Designing an antibody against YrkI

The starting design is an antibody Fv that rests its heavy-chain loops on a largely helical face of YrkI, a putative sulfur carrier protein from Bacillus subtilis. All structures and binding effects described here are computed, not measured.

Target: MKSDKVLDAKGLACPMPIVRTKKAMNELESGQILEVHATDKGAKNDLTAWSKSGGHDLLEQTDEGDILKFWIQKG

Starting design: VH: QVQLVQSGAEVKKPGSSVKVSCKASGYTGEFDLISWVRQAPGQGLEWMGRILPFTGRINYAQKFQGRVTITADKSTSTAYMELSSLRSEDTAVYYCAREEYYDNDDYKDEYWGQGTTVTVSS VL: QSVLTQPPSASGTPGQRVTISCSGSSSKVRIPDINWYQQLPGTAPKLLIYDNNNRPRGVPDRFSGSKSGTSASLAISGLQSEDEADYYCAAWDHRLEETVFGGGIKLTVL

Antibody residues carry HC or LC for heavy or light chain, and unprefixed residues belong to the target. Numbering is sequential along each chain.

In CDR-H1, HC Phe31 lies against Pro15, Ile18, Val19, Lys22 and Trp50, HC Leu33 covers Cys14 and Pro15, and HC Glu30 forms a salt bridge with Lys22. In CDR-H2, HC Phe54 meets Trp50 and Ser53, HC Thr55 hydrogen-bonds to Asp46, and HC Arg57 pairs with Asp40 and Asp46. In CDR-H3, HC Tyr101 touches Pro15 and Met16, HC Asn104 makes a backbone hydrogen bond with Lys23, and HC Asp106 pairs with Arg20. This design is the first incumbent, the running best from which each variant is made.

What does HC Thr55Arg + HC Asn104Ala + HC Asp106Trp do? It is predicted to diminish binding greatly. The original residues made polar links to Asp46, Lys23 and Arg20, and disturbing all three may be too costly. The variant cannot be placed reliably, so its contacts are unknown. The incumbent stays.

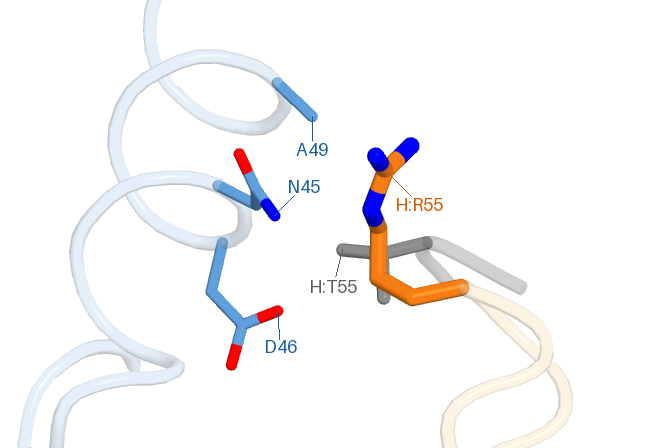
HC Thr55Arg near Asn45, Asp46 and Ala49, with the old side chain gray, the new one orange and target residues blue. Dashes in these pictures mark polar contacts in a single prediction; the text counts only contacts that most of the models share.

How does HC Leu33Glu + HC Asp106Tyr + LC His94Gln fare? Predicted binding diminishes sharply, again without a trustworthy pose. Plausibly, a charge is unwelcome where HC Leu33 covered Cys14 and Pro15, and tyrosine cannot replace the salt bridge to Arg20. LC His94 had no stable contact to lose.

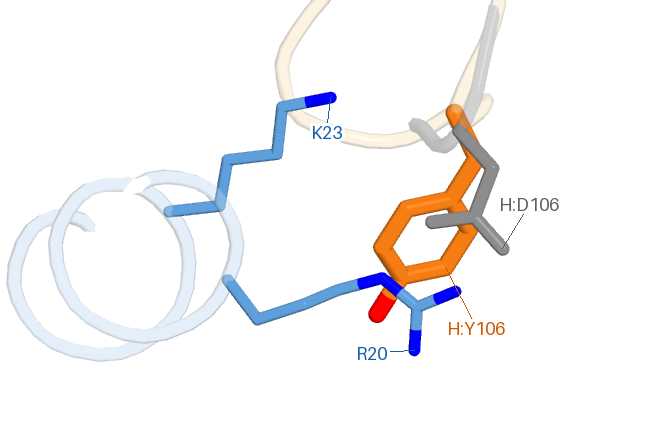
HC Asp106Tyr with Arg20 and Lys23, the old binder laid onto the new pose.

What follows from HC Leu33Ile + HC Arg57His + HC Asp106Glu? The set is predicted to diminish binding. HC Ile33 keeps Pro15 but loses Cys14, HC His57 trades two salt bridges for a hydrogen bond to Asp46, and HC Glu106 lets go of Arg20. HC Phe31 and HC Phe54 also leave Trp50. The losses are too scattered to blame on one mutation.

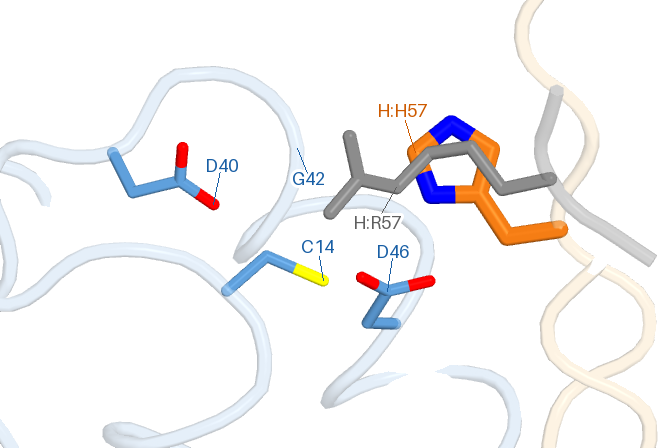
HC Arg57His among Cys14, Asp40, Gly42 and Asp46.

And HC Leu33Ile + HC Leu52Asn + HC Asp103Glu? Binding is expected to diminish greatly. HC Leu33 lay on Cys14 and Pro15, HC Leu52 grazed those two, Ile18 and Asp46, and HC Asp103 skimmed Val19 and Lys23. Asparagine may suit its mostly nonpolar surroundings poorly, but the new pose is too uncertain to tell.

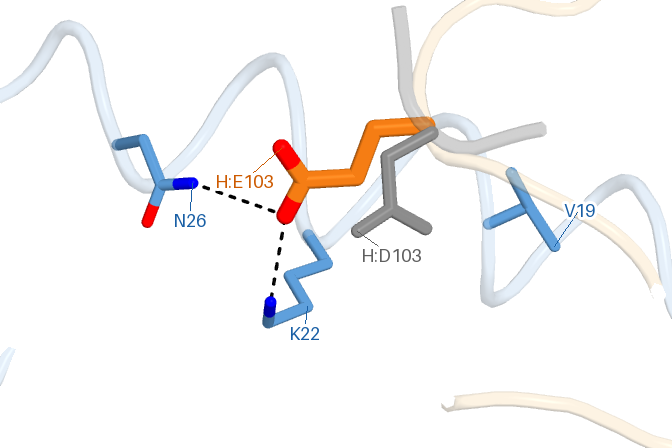
HC Asp103Glu near Val19, Lys22 and Asn26.

What is the effect of HC Asp103Trp + HC Asp105Tyr? Predicted binding is about unchanged, and the incumbent stays. Both aspartates only brushed the target. HC Trp103 now lies along Lys22, Lys23 and Asn26, while HC Tyr105 finds no lasting partner. Covering these flexible, polar side chains seems to earn little.

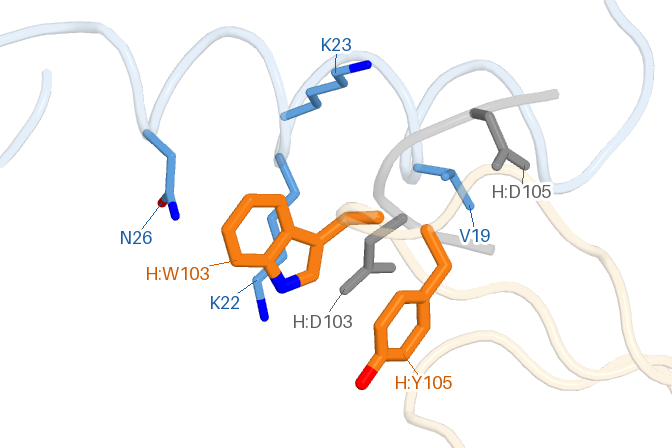
HC Asp103Trp + HC Asp105Tyr with Val19, Lys22, Lys23 and Asn26.

Where does HC Arg50Leu + HC Leu52Gln + HC Thr55His lead? It is predicted to diminish binding. HC Leu50 loses a faint contact with Cys14, HC Gln52 stays marginal, and HC His55 touches Ile18 instead of bonding to Asp46. HC Phe31 and HC Phe54 both leave Trp50. These losses may outweigh a new salt bridge from HC Asp103 to Lys22.

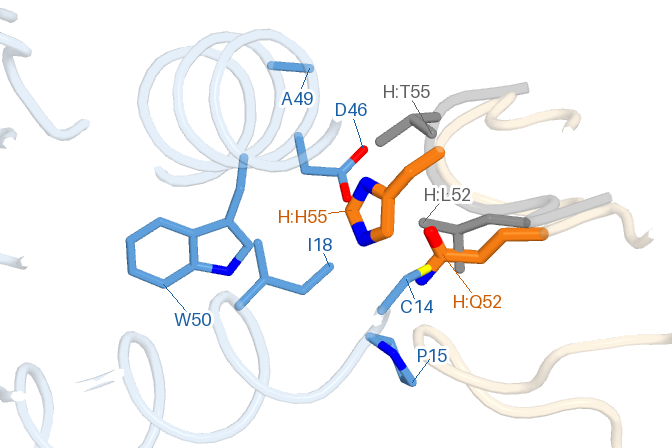
HC Leu52Gln + HC Thr55His with Cys14, Pro15, Ile18, Asp46, Ala49 and Trp50.

What about HC Ile34Ala + HC Asn104Glu? Modelled binding diminishes. HC Glu104 only grazes Lys23, and the backbone hydrogen bond is gone. HC position 34 has no stable target contact before or after, so any effect there is probably indirect, perhaps through weaker support for the loop.

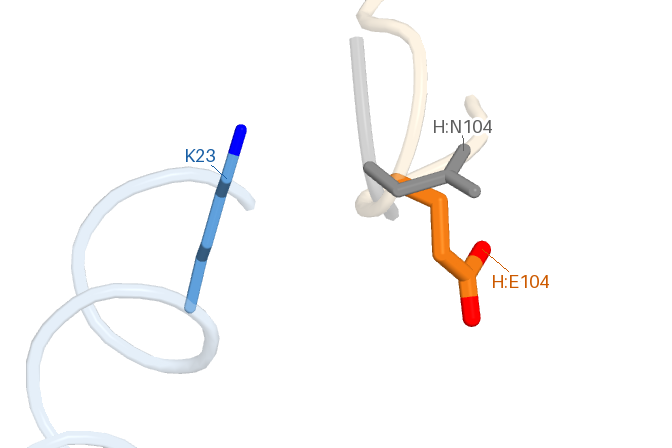
HC Asn104Glu beside Lys23.

How does HC Thr55His + LC His94Tyr compare with the incumbent? The pair is predicted to diminish binding. HC His55 keeps the hydrogen bond to Asp46 and adds Asn45 and Ala49. LC Tyr94 bonds to the backbone of Gly11 and Ala13, where histidine had no firm contact. These richer contacts do not explain the result.

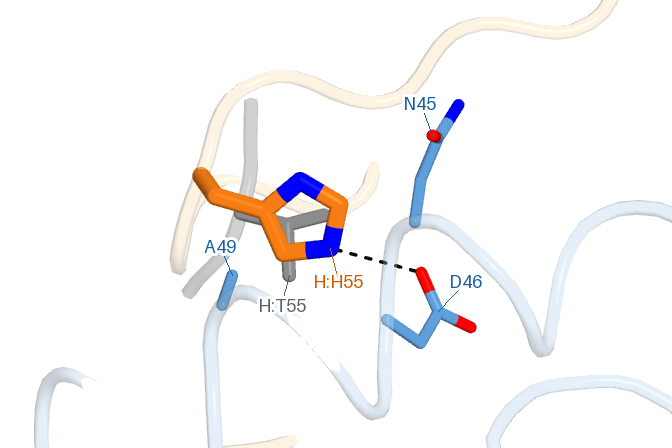
HC Thr55His near Asn45, Asp46 and Ala49.

What does HC Arg57His do alone? It is predicted to boost binding, and this variant becomes the incumbent. Histidine keeps the contacts with Cys14 and Gly42, gives up the salt bridges to Asp40 and Asp46, and settles against Asp46 with a hydrogen bond. HC Leu52 gains Pro15. A compact ring may cost less to immobilize and strip of water than a long, charged arginine.

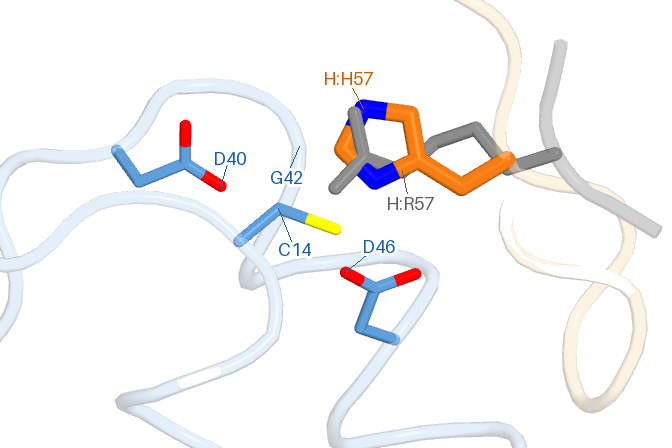
HC Arg57His with Cys14, Asp40, Gly42 and Asp46.

What comes of adding HC Leu33Ile + HC Tyr107Gly? The pair is predicted to boost binding and is carried forward. In the incumbent HC Leu33 reached only Cys14, whereas isoleucine also reaches Pro15. HC Glu30 gains a hydrogen bond to Trp50, although HC Phe31 loses that residue. HC position 107 makes no steady contact either way, but glycine could let CDR-H3 settle differently. Neither mutation can be credited alone.

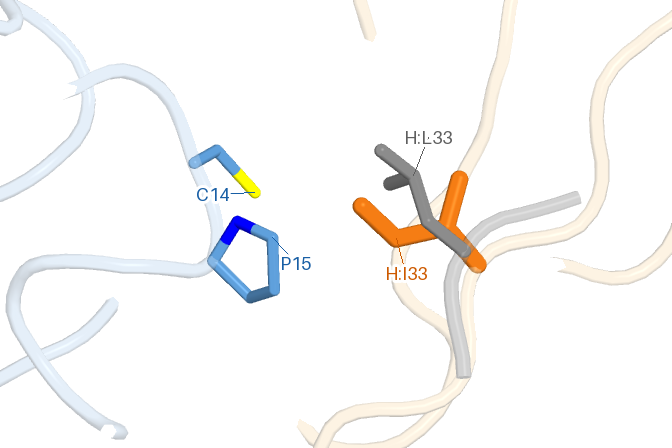
HC Leu33Ile beside Cys14 and Pro15.

How does the design respond to HC Pro53Leu + LC Asp33Gly + LC His94Leu? Binding is predicted to diminish greatly. The first two positions have no stable target contact, and the third merely shifts its light touch from Gly11 and Ala13 to Thr39 and Lys41. Yet HC Glu30 loses its bond to Trp50, and CDR-H2 loses Ser53 and Ala49. Removing a proline or adding a glycine may reshape the loops.

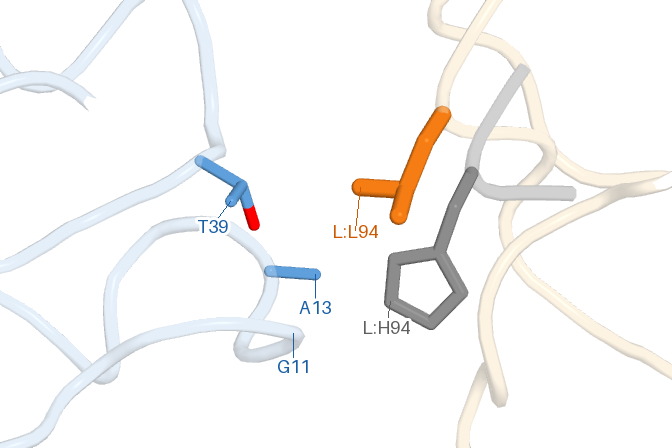
LC His94Leu near Gly11, Ala13 and Thr39.

What happens with HC Phe54Leu + HC Thr55Ser + HC Asp103Ala? Together they are predicted to boost binding, and all three join the incumbent. HC Leu54 keeps Trp50 but drops Ser53, and HC Ser55 keeps the Asp46 hydrogen bond but drops Ala49. HC Ala103 rests on Lys22 and Lys23, giving up a salt bridge to Lys22. HC Phe31 regains Trp50, which suggests that the smaller side chains let their neighbours seat better.

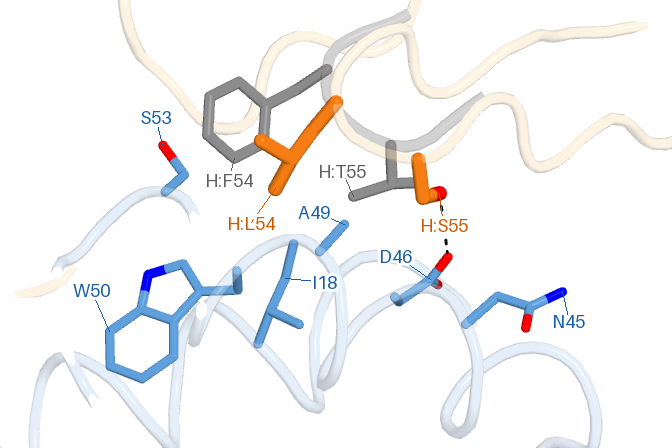
HC Phe54Leu + HC Thr55Ser with Ile18, Asn45, Asp46, Ala49, Trp50 and Ser53.

What does HC Leu52Phe + HC His57Arg bring? Computed binding diminishes, so neither is kept. Arginine restores the salt bridges to Asp40 and Asp46, and phenylalanine adds Pro15, but HC Arg50 slips from Cys14 and LC Trp92 from Ala13. This fits the earlier preference for HC His57, though crowding by phenylalanine may contribute.

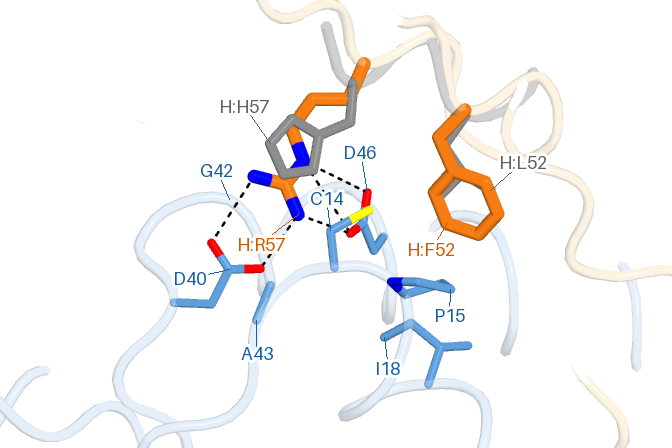
HC Leu52Phe + HC His57Arg with Cys14, Pro15, Ile18, Asp40, Gly42 and Asp46.

What does HC Asp106Glu do by itself? It leaves predicted binding essentially level and is not adopted. Glutamate keeps the incumbent's salt bridges to Arg20 and Lys23 while lying against both, so either acid seems to serve here. In the earlier triple with HC Leu33Ile + HC Arg57His it lost Arg20, a sign that the surrounding sequence matters.

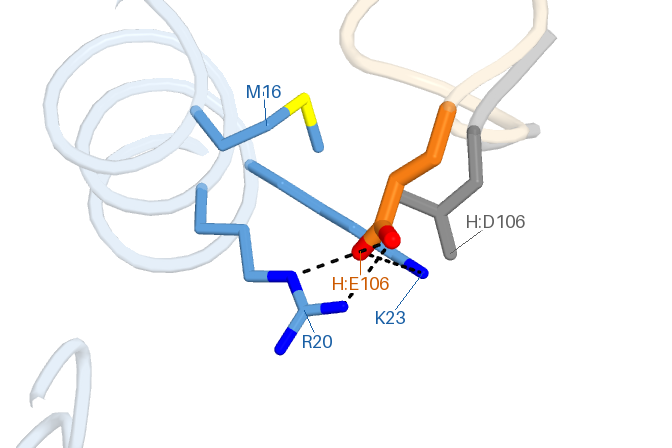
HC Asp106Glu near Met16, Arg20 and Lys23.

How does HC Glu30Tyr + HC Phe31Trp turn out? It is predicted to diminish binding severely. HC Tyr30 forfeits the Lys22 salt bridge and the Trp50 hydrogen bond, only brushing Ser53. HC Trp31 retains Lys22 but loses Ile18, Val19 and Trp50, perhaps because its larger ring fits poorly. The two effects cannot be separated.

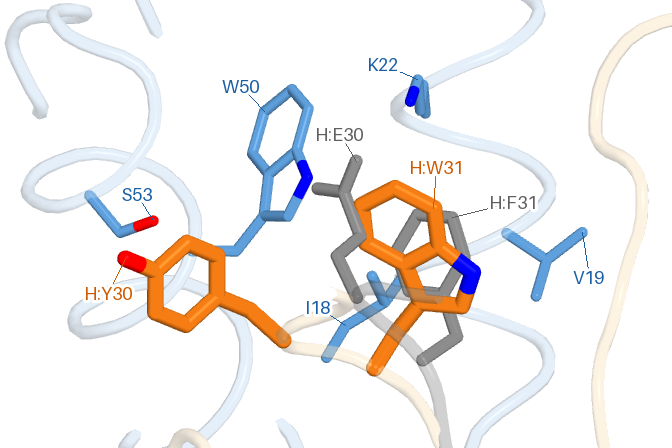
HC Glu30Tyr + HC Phe31Trp with Ile18, Val19, Lys22, Trp50 and Ser53.

The best design overall carries HC Leu33Ile + HC Phe54Leu + HC Thr55Ser + HC Arg57His + HC Asp103Ala + HC Tyr107Gly. These mutations are predicted to boost binding greatly over the start, with a confidently modelled interface.

Final design: VH: QVQLVQSGAEVKKPGSSVKVSCKASGYTGEFDIISWVRQAPGQGLEWMGRILPLSGHINYAQKFQGRVTITADKSTSTAYMELSSLRSEDTAVYYCAREEYYANDDGKDEYWGQGTTVTVSS VL: QSVLTQPPSASGTPGQRVTISCSGSSSKVRIPDINWYQQLPGTAPKLLIYDNNNRPRGVPDRFSGSKSGTSASLAISGLQSEDEADYYCAAWDHRLEETVFGGGIKLTVL

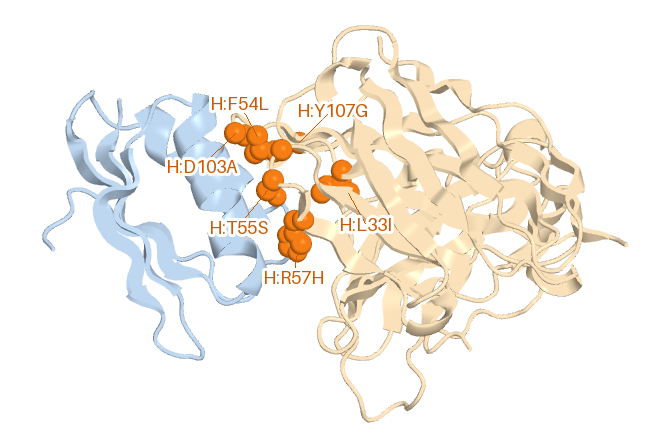
The whole final complex, with the target pale blue, the binder pale orange and side chains that differ from the start as orange spheres.

Against YrkI, the predictions favor a nonpolar centre of moderate bulk: HC Phe31 on Ile18, Val19 and Trp50, HC Ile33 and HC Tyr101 on Pro15, HC Leu52 on Cys14, and HC Leu54 on Trp50. Around it they favor acids facing the target's basic residues, with HC Glu30 at Lys22 and either acid at HC position 106 for Arg20 and Lys23. Asp46 appears best served by compact hydrogen-bonding partners, HC Ser55 and HC His57. Alanine suffices at HC position 103, while HC Arg50 and LC Trp92 hold the loop at Cys14 and Ala13.

The predictions disfavor arginine at HC position 57. They also disfavor combinations that put polar groups or larger rings into the centre, strip the acids at HC positions 30 or 106, or replace likely loop supports such as HC Ile34 and HC Pro53. Extra contacts and salt bridges alone are a poor guide to predicted binding.